# Designing a minibinder for a disulfide oxidoreductase

The target is a disulfide oxidoreductase from Paraliobacillus.

Target sequence: MVNLTVYGAGEICPSCVNAPSSKETYEWLQAAVSRKFPNYNQIQFMYVDIFQQANNKQNQQWINKIKEEELFYPVIVVDNEFISEGNPRIKTIYQVLEQKIDADA

Starting binder sequence: RRRREEYRRLFRLLARYLRHAAADPEYALRYFRPQFRHEAANIIGERVADPLVALADSMIGSGVLRSIRSDDELRRLVRRAIDRFMREYLGQ

Structure prediction before any mutation:
């Protein structure tokens, strides 16, 4: 099983009108990953808003890190490993998931 | 106190932005710059954020980031830039 979490901000910056929201990025990423790996059904997707109260310790630790280190959201974490910040490059996400899926096999 | 916290946050934000710009300036200008401006405004206010963005634009456009060989070198460049920036906006 592979856990993919997107940490995002619910608010949209006024000067980012042509950029997708963190939630839209999450939805796009979920669809793209499902199409890329159609025969692998062990990816758990989660979206976490960094400005709402975290429901577990691991999510709170990532939220704290994002705020303290001024990471660019959305931040993508796979199996508790930092993968990407800001608008993600899908090739990077695929490469990480390929490694995790191969290891799981 | 408050000024030291603003300095710390601006340093981390600028260093992180310019690290992305050093790796891929076109991608950084297109996809990171809007959020950089937004977060800078949250730290130091709307009026000061625009000059900071202009400073970052100048550093990217000058090509100085292409000669950076290590993260330490980048951090020193960013520290010098932030020190000068803060003097200009605090010394007036």
């Amino acid at each position: 099983m592979v856990n993919l979490t997107v940490y995002g901000a619910g608010e949209i910056c006024p000067s980012c009108v042509n950029a997708p929201s963190s939630k839209e990025t999450y939805e796009w990423l979920q669809a793209a990953v499902s199409r890329k790996f159609p025969n692998y059904n062990q990816i758990q997707f989660m979206y976490v808003d960094i400005f709402q109260q975290a429901n577990n310790k691991q999510n709170q630790q990532w939220i704290n890190k994002i705020k303290e280190e001024e990471l660019f959201y959305p931040v993508i974490v796979v199996d508790n490993e930092f993968i990407s910040e800001g608008n993600p490059r899908i090739k990077t996400i695929y490469q990480v998931l390929e490694q995790k899926i191969d290891a799981d096999a | 106190r408050r000024r030291r916290e603003e300095y710390r946050r601006l340093f981390r934000l600028l260093a992180r932005y310019l690290r992305h710009a050093a790796a891929d300036p076109e991608y950084a200008l297109r996809y990171f710059r809007p959020q950089f401006r937004h977060e800078a405004a949250n730290i130091i206010g709307e009026r000061v954020a625009d000059p900071l963005v202009a400073l970052a634009d100048s550093m990217i456009g000058s090509g100085v980031l292409r000669s950076i060989r290590s993260d330490d070198e980048l951090r020193r460049l960013v520290r010098r830039a932030i020190d000068r920036f803060m003097r200009e906006y605090l010394g007036q």

Every structure and every shift in binding described here is predicted, and none is measured.

## His20→Arg and His38→Tyr

Relative to the starting sequence, His20→Arg with His38→Tyr makes a far poorer predicted binder. In the parent, His20 on helix 1 hydrogen-bonds to target Glu85, and His38 on helix 2 rests against target Cys13. The larger replacements may not fit, but the candidate cannot be placed reliably on the target, so the cause stays open.

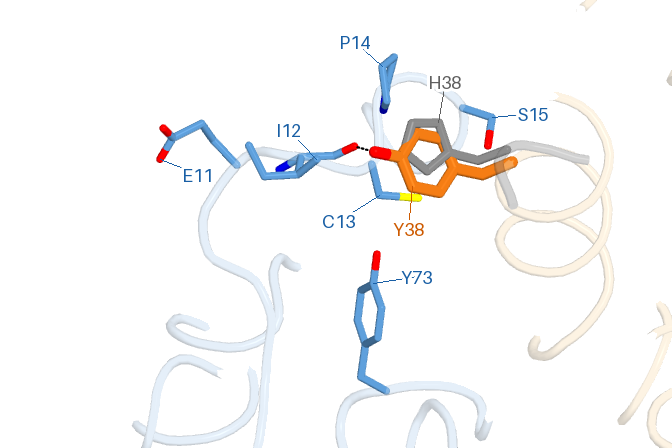
His38→Tyr near target Glu11, Cys13 and Tyr73, with the old side chain gray, the new one orange and target residues blue. In every panel, a dashed line is a polar contact in that particular model; the text follows the consensus of the predictions, so the two can differ.

## Tyr17→Phe and Glu39→Arg

The Tyr17→Phe, Glu39→Arg candidate is predicted to bind far more tightly than the parent. Binder Glu39 hydrogen-bonds to target Tyr73 but sits near the like charge of target Glu70. Arginine turns that repulsion into a salt bridge and hydrogen-bonds to the backbone of target Glu70 and Leu71. Phe17, on helix 1, lies against target Phe72 as the tyrosine does. The charge reversal is the likelier cause, though it is not tested alone. This candidate becomes the parent sequence.

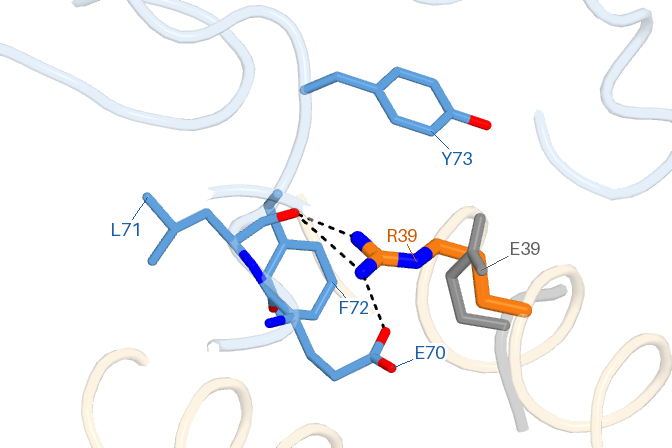
Glu39→Arg beside target Glu70, Leu71, Phe72 and Tyr73.

## Arg16→Glu and Pro34→Arg

Arg16→Glu with Pro34→Arg renders the binder much less potent in prediction. Binder Arg16 lies across target Leu71 and Phe72 and forms a salt bridge with target Glu85. Glutamate keeps the packing but sets one acid against another, a plausible penalty. Arg34 touches target Cys16 as the proline does, and the binder shifts on the target. The parent stays.

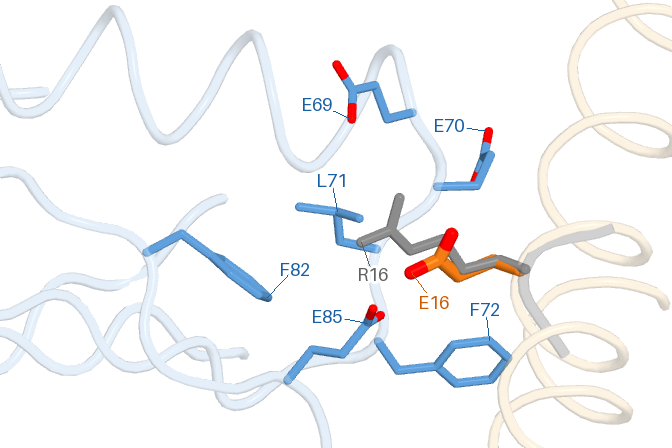
Arg16→Glu among target Leu71, Phe72 and Glu85.

## Tyr27→Phe and Arg39→Leu

The candidate with Tyr27→Phe and Arg39→Leu behaves in the model much like the parent, which is retained. Without the hydroxyl, Phe27 on helix 2 loses a hydrogen bond to the backbone of target Asn87 but still leans on target Arg89. Leu39 trades the salt bridge and backbone bonds for nonpolar contact with target Phe72. Removing the acid at binder position 39 may therefore matter more than adding a salt bridge.

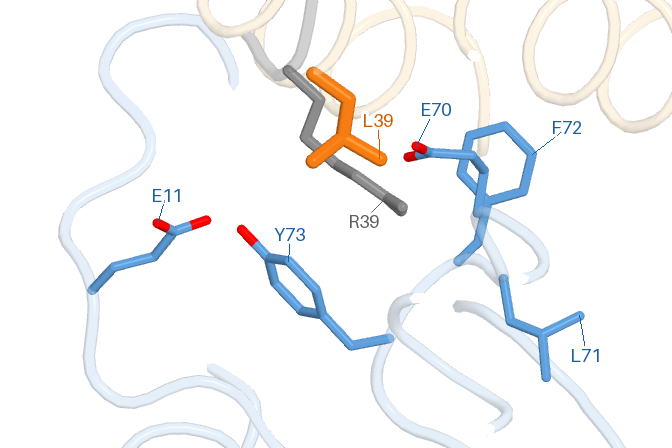
Arg39→Leu near target Glu70, Leu71 and Phe72.

## Arg9→Asn and Arg37→Ser

Compared with the parent, Arg9→Asn with Arg37→Ser gives a poorer predicted binder. Arg9, on helix 1, forms a salt bridge with target Glu70, which the short, neutral asparagine only grazes. Ser37 gives up the arginine's contact with target Ser15, and binder Arg12 and His38 lose bonds to target Glu68 and Glu11, respectively. Stripping positive charge from beside an acidic surface probably hurts. Neither change is kept.

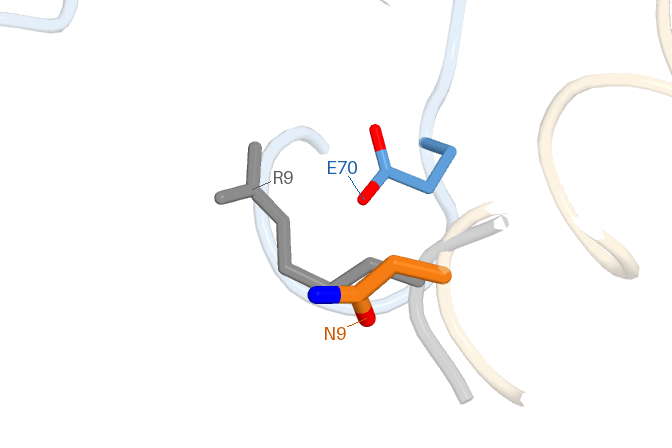
Arg9→Asn opposite target Glu70.

## Gln35→Ile and Arg39→Ile

The Gln35→Ile, Arg39→Ile candidate is expected to bind far more weakly than the parent. Gln35, on helix 2, packs against target Phe72 and Tyr73 and hydrogen-bonds to the latter's backbone. Isoleucine cannot form that bond and keeps only the Phe72 contact. Ile39 swaps its polar bonds for packing on the same target rings. Since leucine appears tolerated at 39, suspicion falls on position 35, although isoleucine's branched shape could also suit 39 poorly. The parent stands.

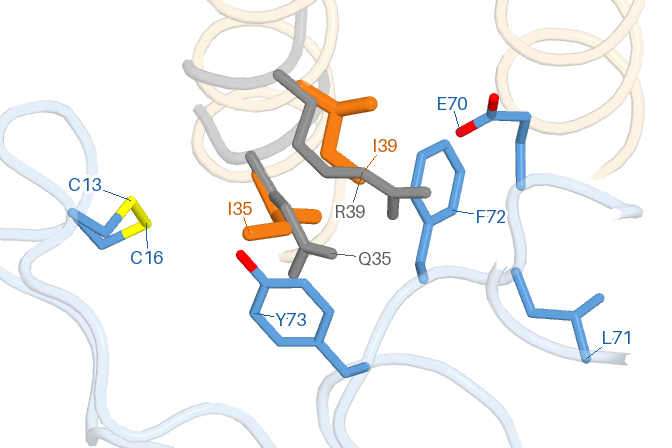
Gln35→Ile and Arg39→Ile with target Glu70, Phe72 and Tyr73.

## Arg9→Asn and Tyr27→Glu

Arg9→Asn with Tyr27→Glu lowers the binder's predicted potency. Glu27 gains a salt bridge to target Arg89 and hydrogen-bonds to the side chain of target Asn87 instead of its backbone. Asn9 again loses the salt bridge to target Glu70. Both Asn9 candidates fall behind, which suggests that this shared change is costly. The parent is unchanged.

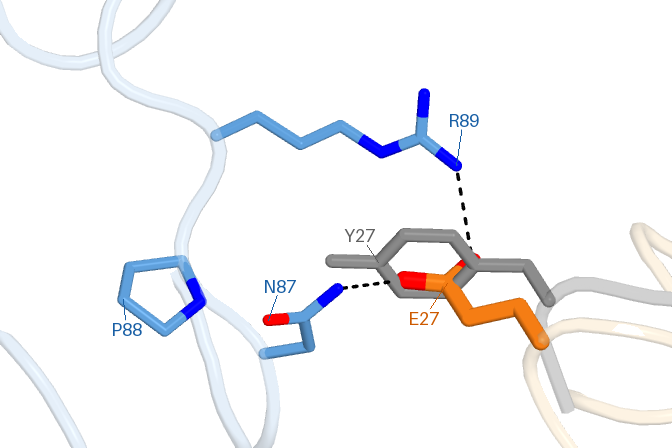
Tyr27→Glu beside target Asn87, Pro88 and Arg89.

## Arg9→Met and Arg16→Met

The candidate with Arg9→Met and Arg16→Met behaves as a badly compromised binder in the model and is dropped. Methionine offers much of arginine's length without its charge. Met16 spreads over the target loop from Glu69 to Phe72, while Met9 merely brushes target Glu69. The salt bridges to target Glu70 and Glu85 both disappear, and nonpolar contact seems a poor substitute, even with a new bridge from binder Arg39 to target Glu69.

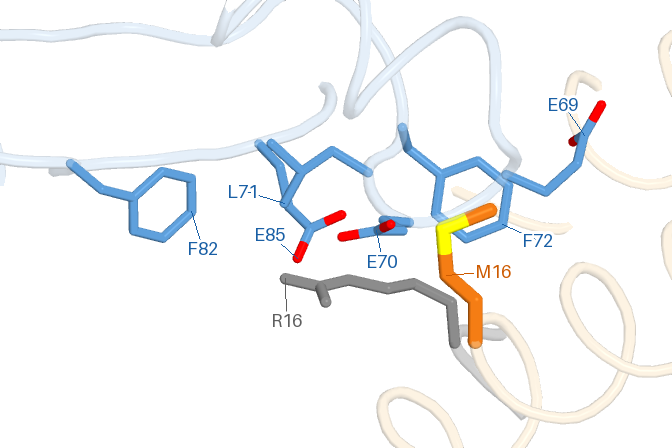
Arg16→Met near target Glu69, Glu70, Leu71, Phe72 and Glu85.

## Arg16→Lys and Asn42→Tyr

Relative to the parent, Arg16→Lys with Asn42→Tyr makes a poorer predicted binder. Lys16 keeps both the packing and the salt bridge to target Glu85, and Tyr42 on helix 2, like the asparagine, hardly reaches target Glu11. These contacts do not explain the decline. Nearby, binder Arg12 loses its bridge to target Glu68 and binder Leu13 its contact with target Glu70, so arginine's broad, flat tip may help seat helix 1. The parent remains.

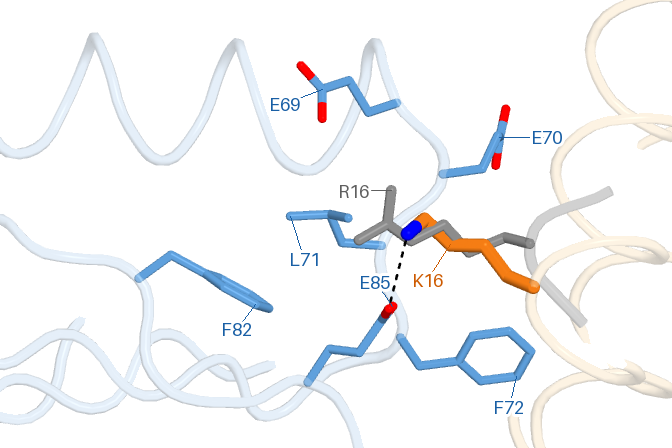
Arg16→Lys alongside target Leu71, Phe72 and Glu85.

## Tyr7→Arg and Asn42→Gln

The Tyr7→Arg, Asn42→Gln candidate is predicted to bind more tightly than the parent. Gln42 is longer than asparagine by a methylene group and reaches far enough to hydrogen-bond to target Glu11. Neither residue at position 7, on helix 1, makes lasting contact with the target, though arginine might attract its acidic patch from a distance. Either change could contribute, and both enter the new parent sequence.

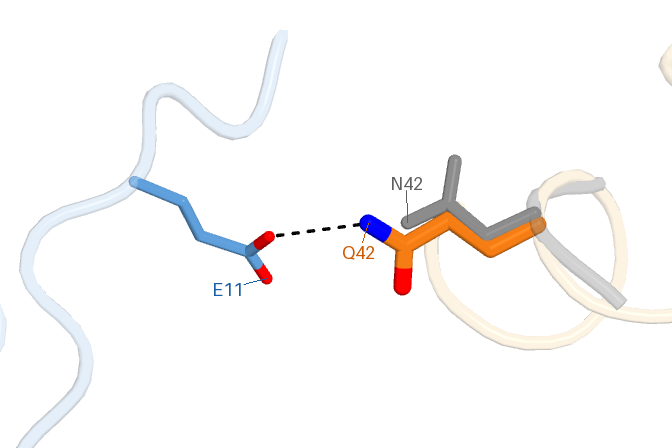
Asn42→Gln opposite target Glu11.

## Arg9→Phe and His38→Asn

Arg9→Phe with His38→Asn renders the binder far less potent in prediction. The uncharged Phe9 ring scarcely meets target Glu70, and that salt bridge is lost. In this parent, His38 touches target Cys13 and both packs against and hydrogen-bonds to target Glu11. The smaller asparagine keeps only the Cys13 contact. Each helix loses a polar link, so both changes may be responsible, and neither is adopted.

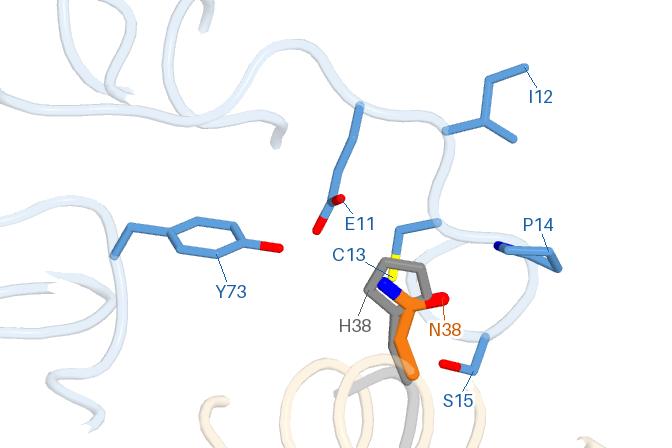
His38→Asn near target Glu11 and Cys13.

## Tyr27→Thr and Gln42→Asn

The candidate with Tyr27→Thr and Gln42→Asn behaves as a near equivalent of the parent in the model. The short Thr27 largely withdraws from target Asn87 and Arg89, and Asn42 gives up the hydrogen bond to target Glu11. These contacts appear to add little, which casts doubt on the Gln42 bond as the source of the earlier gain. The parent is kept.

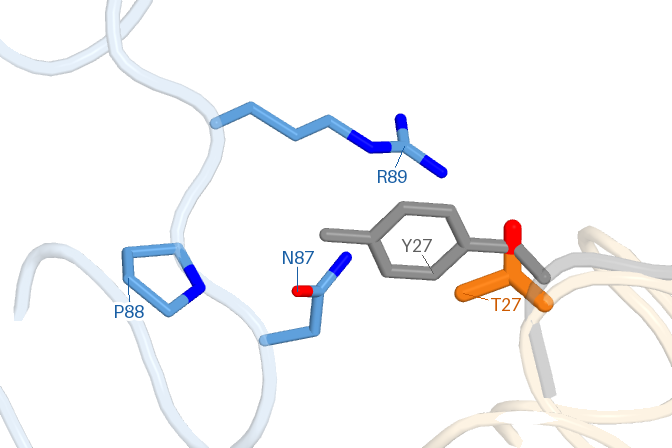
Tyr27→Thr beside target Asn87, Pro88 and Arg89.

## Phe32→Trp and Gln35→Glu

Compared with the parent, Phe32→Trp with Gln35→Glu gives a far poorer predicted binder. Trp32, on helix 2, covers target Phe72, Glu85 and Gly86 as phenylalanine does, though its bulk may strain the fit. Glu35 has glutamine's shape but no side-chain hydrogen-bond donor, and it brings negative charge toward an acidic surface. Like Ile35, it loses both the packing and the backbone bond with target Tyr73, a likely shared cause. The parent carries on.

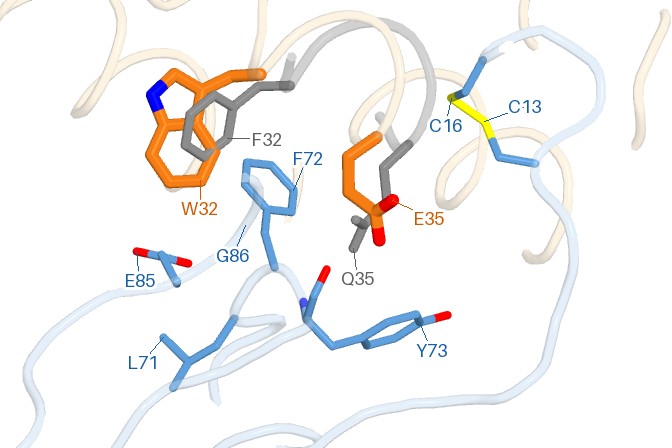
Phe32→Trp and Gln35→Glu with target Phe72, Tyr73, Glu85 and Gly86.

## Arg9→Lys and Arg37→Val

The Arg9→Lys, Arg37→Val candidate is expected to bind about as well as the parent, which stays. Lys9 leaves the salt bridge with target Glu70 and rests against target Glu69. Val37 packs against target Ser15, which the arginine only skims in this parent. Unlike asparagine, methionine and phenylalanine, lysine preserves the charge at binder position 9, so that charge may matter more than any particular salt bridge.

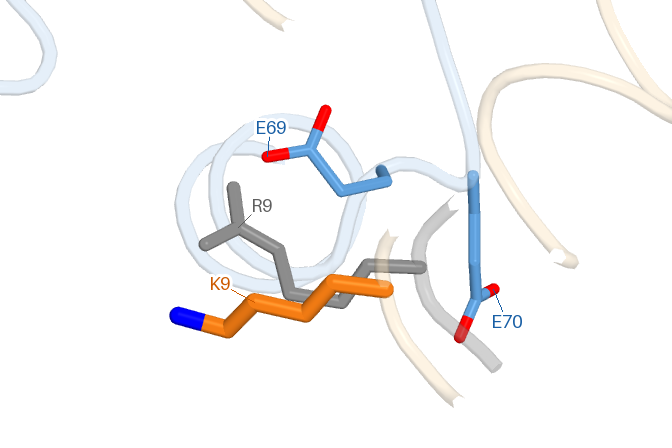
Arg9→Lys near target Glu69 and Glu70.

## Arg8→Tyr and Phe32→Tyr

Arg8→Tyr with Phe32→Tyr sharply reduces the binder's predicted potency. Arg8, on helix 1, holds target Glu68 through a salt bridge and a backbone hydrogen bond, whereas Tyr8 finds no stable partner. Tyr32 stays against target Phe72 and Gly86 and exchanges packing on target Glu85 for a hydrogen bond to its backbone. The larger loss of contact is at position 8, but this pair alone cannot separate the effects. Both changes are discarded.

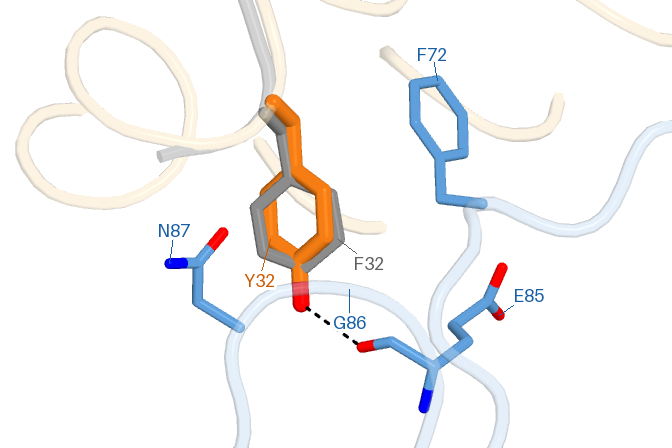
Phe32→Tyr among target Phe72, Glu85, Gly86 and Asn87.

## Tyr31→Arg and Phe32→Leu

The candidate with Tyr31→Arg and Phe32→Leu behaves as a compromised binder in the model. Binder position 31 moves from target Asn87 to target Pro20, and the smaller Leu32 no longer packs against target Glu85. Binder Asp24 also loses its salt bridge to target Arg89, and binder Tyr27 its bonds to target Asn87. Removing the neighboring rings may loosen this end of helix 2. The parent holds.

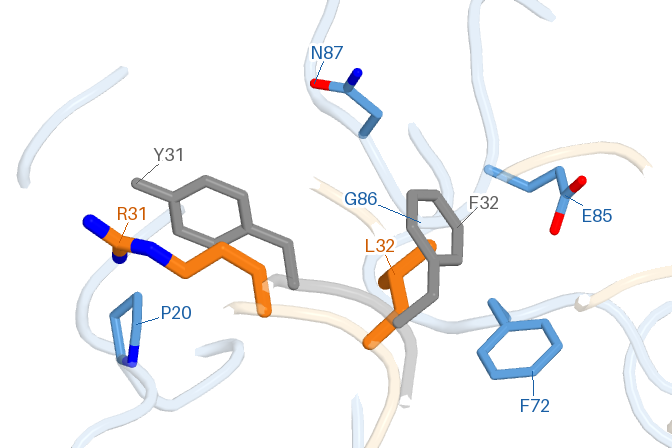
Tyr31→Arg and Phe32→Leu with target Pro20, Phe72, Glu85 and Asn87.

## Arg12→Leu and Phe32→Tyr

Relative to the parent, Arg12→Leu with Phe32→Tyr makes a roughly equivalent predicted binder, and the parent is retained. Leu12, on helix 1, gives up the bonds to target Glu68 and packs against target Glu69 and Glu70. Tyr32 again hydrogen-bonds to the backbone of target Glu85. Tyrosine thus appears acceptable here, which points to Arg8→Tyr as the costly change in the earlier Tyr32 candidate.

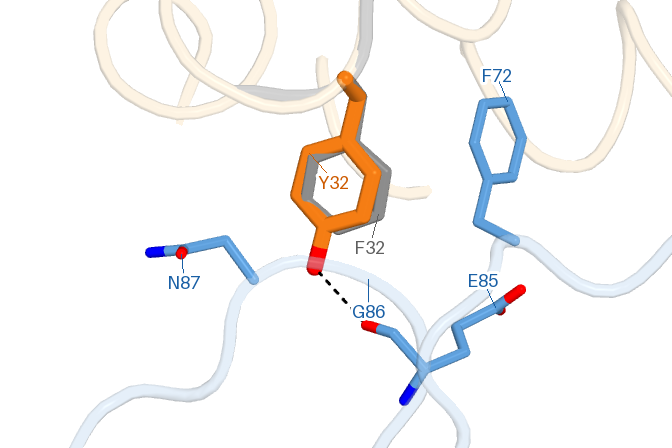
Phe32→Tyr beside target Phe72, Glu85 and Gly86.

## What the predictions favor for this target

The best design carries Tyr7→Arg, Tyr17→Phe, Glu39→Arg and Asn42→Gln. Its interface is modelled with confidence, and it is predicted to bind far better than the starting sequence.

Final binder sequence: RRRREERRRLFRLLARFLRHAAADPEYALRYFRPQFRHRAAQIIGERVADPLVALADSMIGSGVLRSIRSDDELRRLVRRAIDRFMREYLGQ

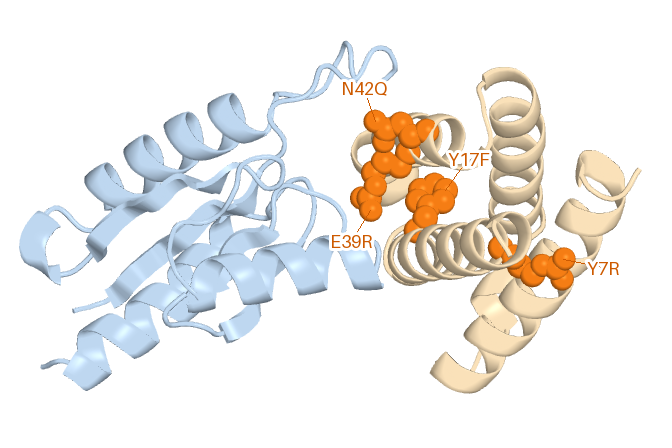
The final complex, with the target pale blue, the binder pale orange and side chains that differ from the start as orange spheres.

The predictions favor a nonpolar core around target Phe72, supplied by binder Leu13, Phe17, Phe32 and Phe36. Position 32 seems to suit phenylalanine or tyrosine, while candidates with leucine or tryptophan fare worse. Beside this core, they favor binder Gln35 bonding to the backbone of target Tyr73, His38 against target Glu11 and Cys13, and His20 against target Glu85, though the evidence for His20 is thin.

Around the core, they favor positive charge facing target Glu68, Glu70 and Glu85: arginine at binder positions 8 and 16, and arginine or lysine at 9. Position 39 accepts arginine or apparently leucine, and positions 12, 27, 37 and 42 allow some freedom. Because the changes come in pairs, each preference is an inference. Taken together, the predictions argue against acids at 16, 35 or 39, neutral residues at 8, 9 or 16, and any change that breaks the backbone hydrogen bond made by Gln35.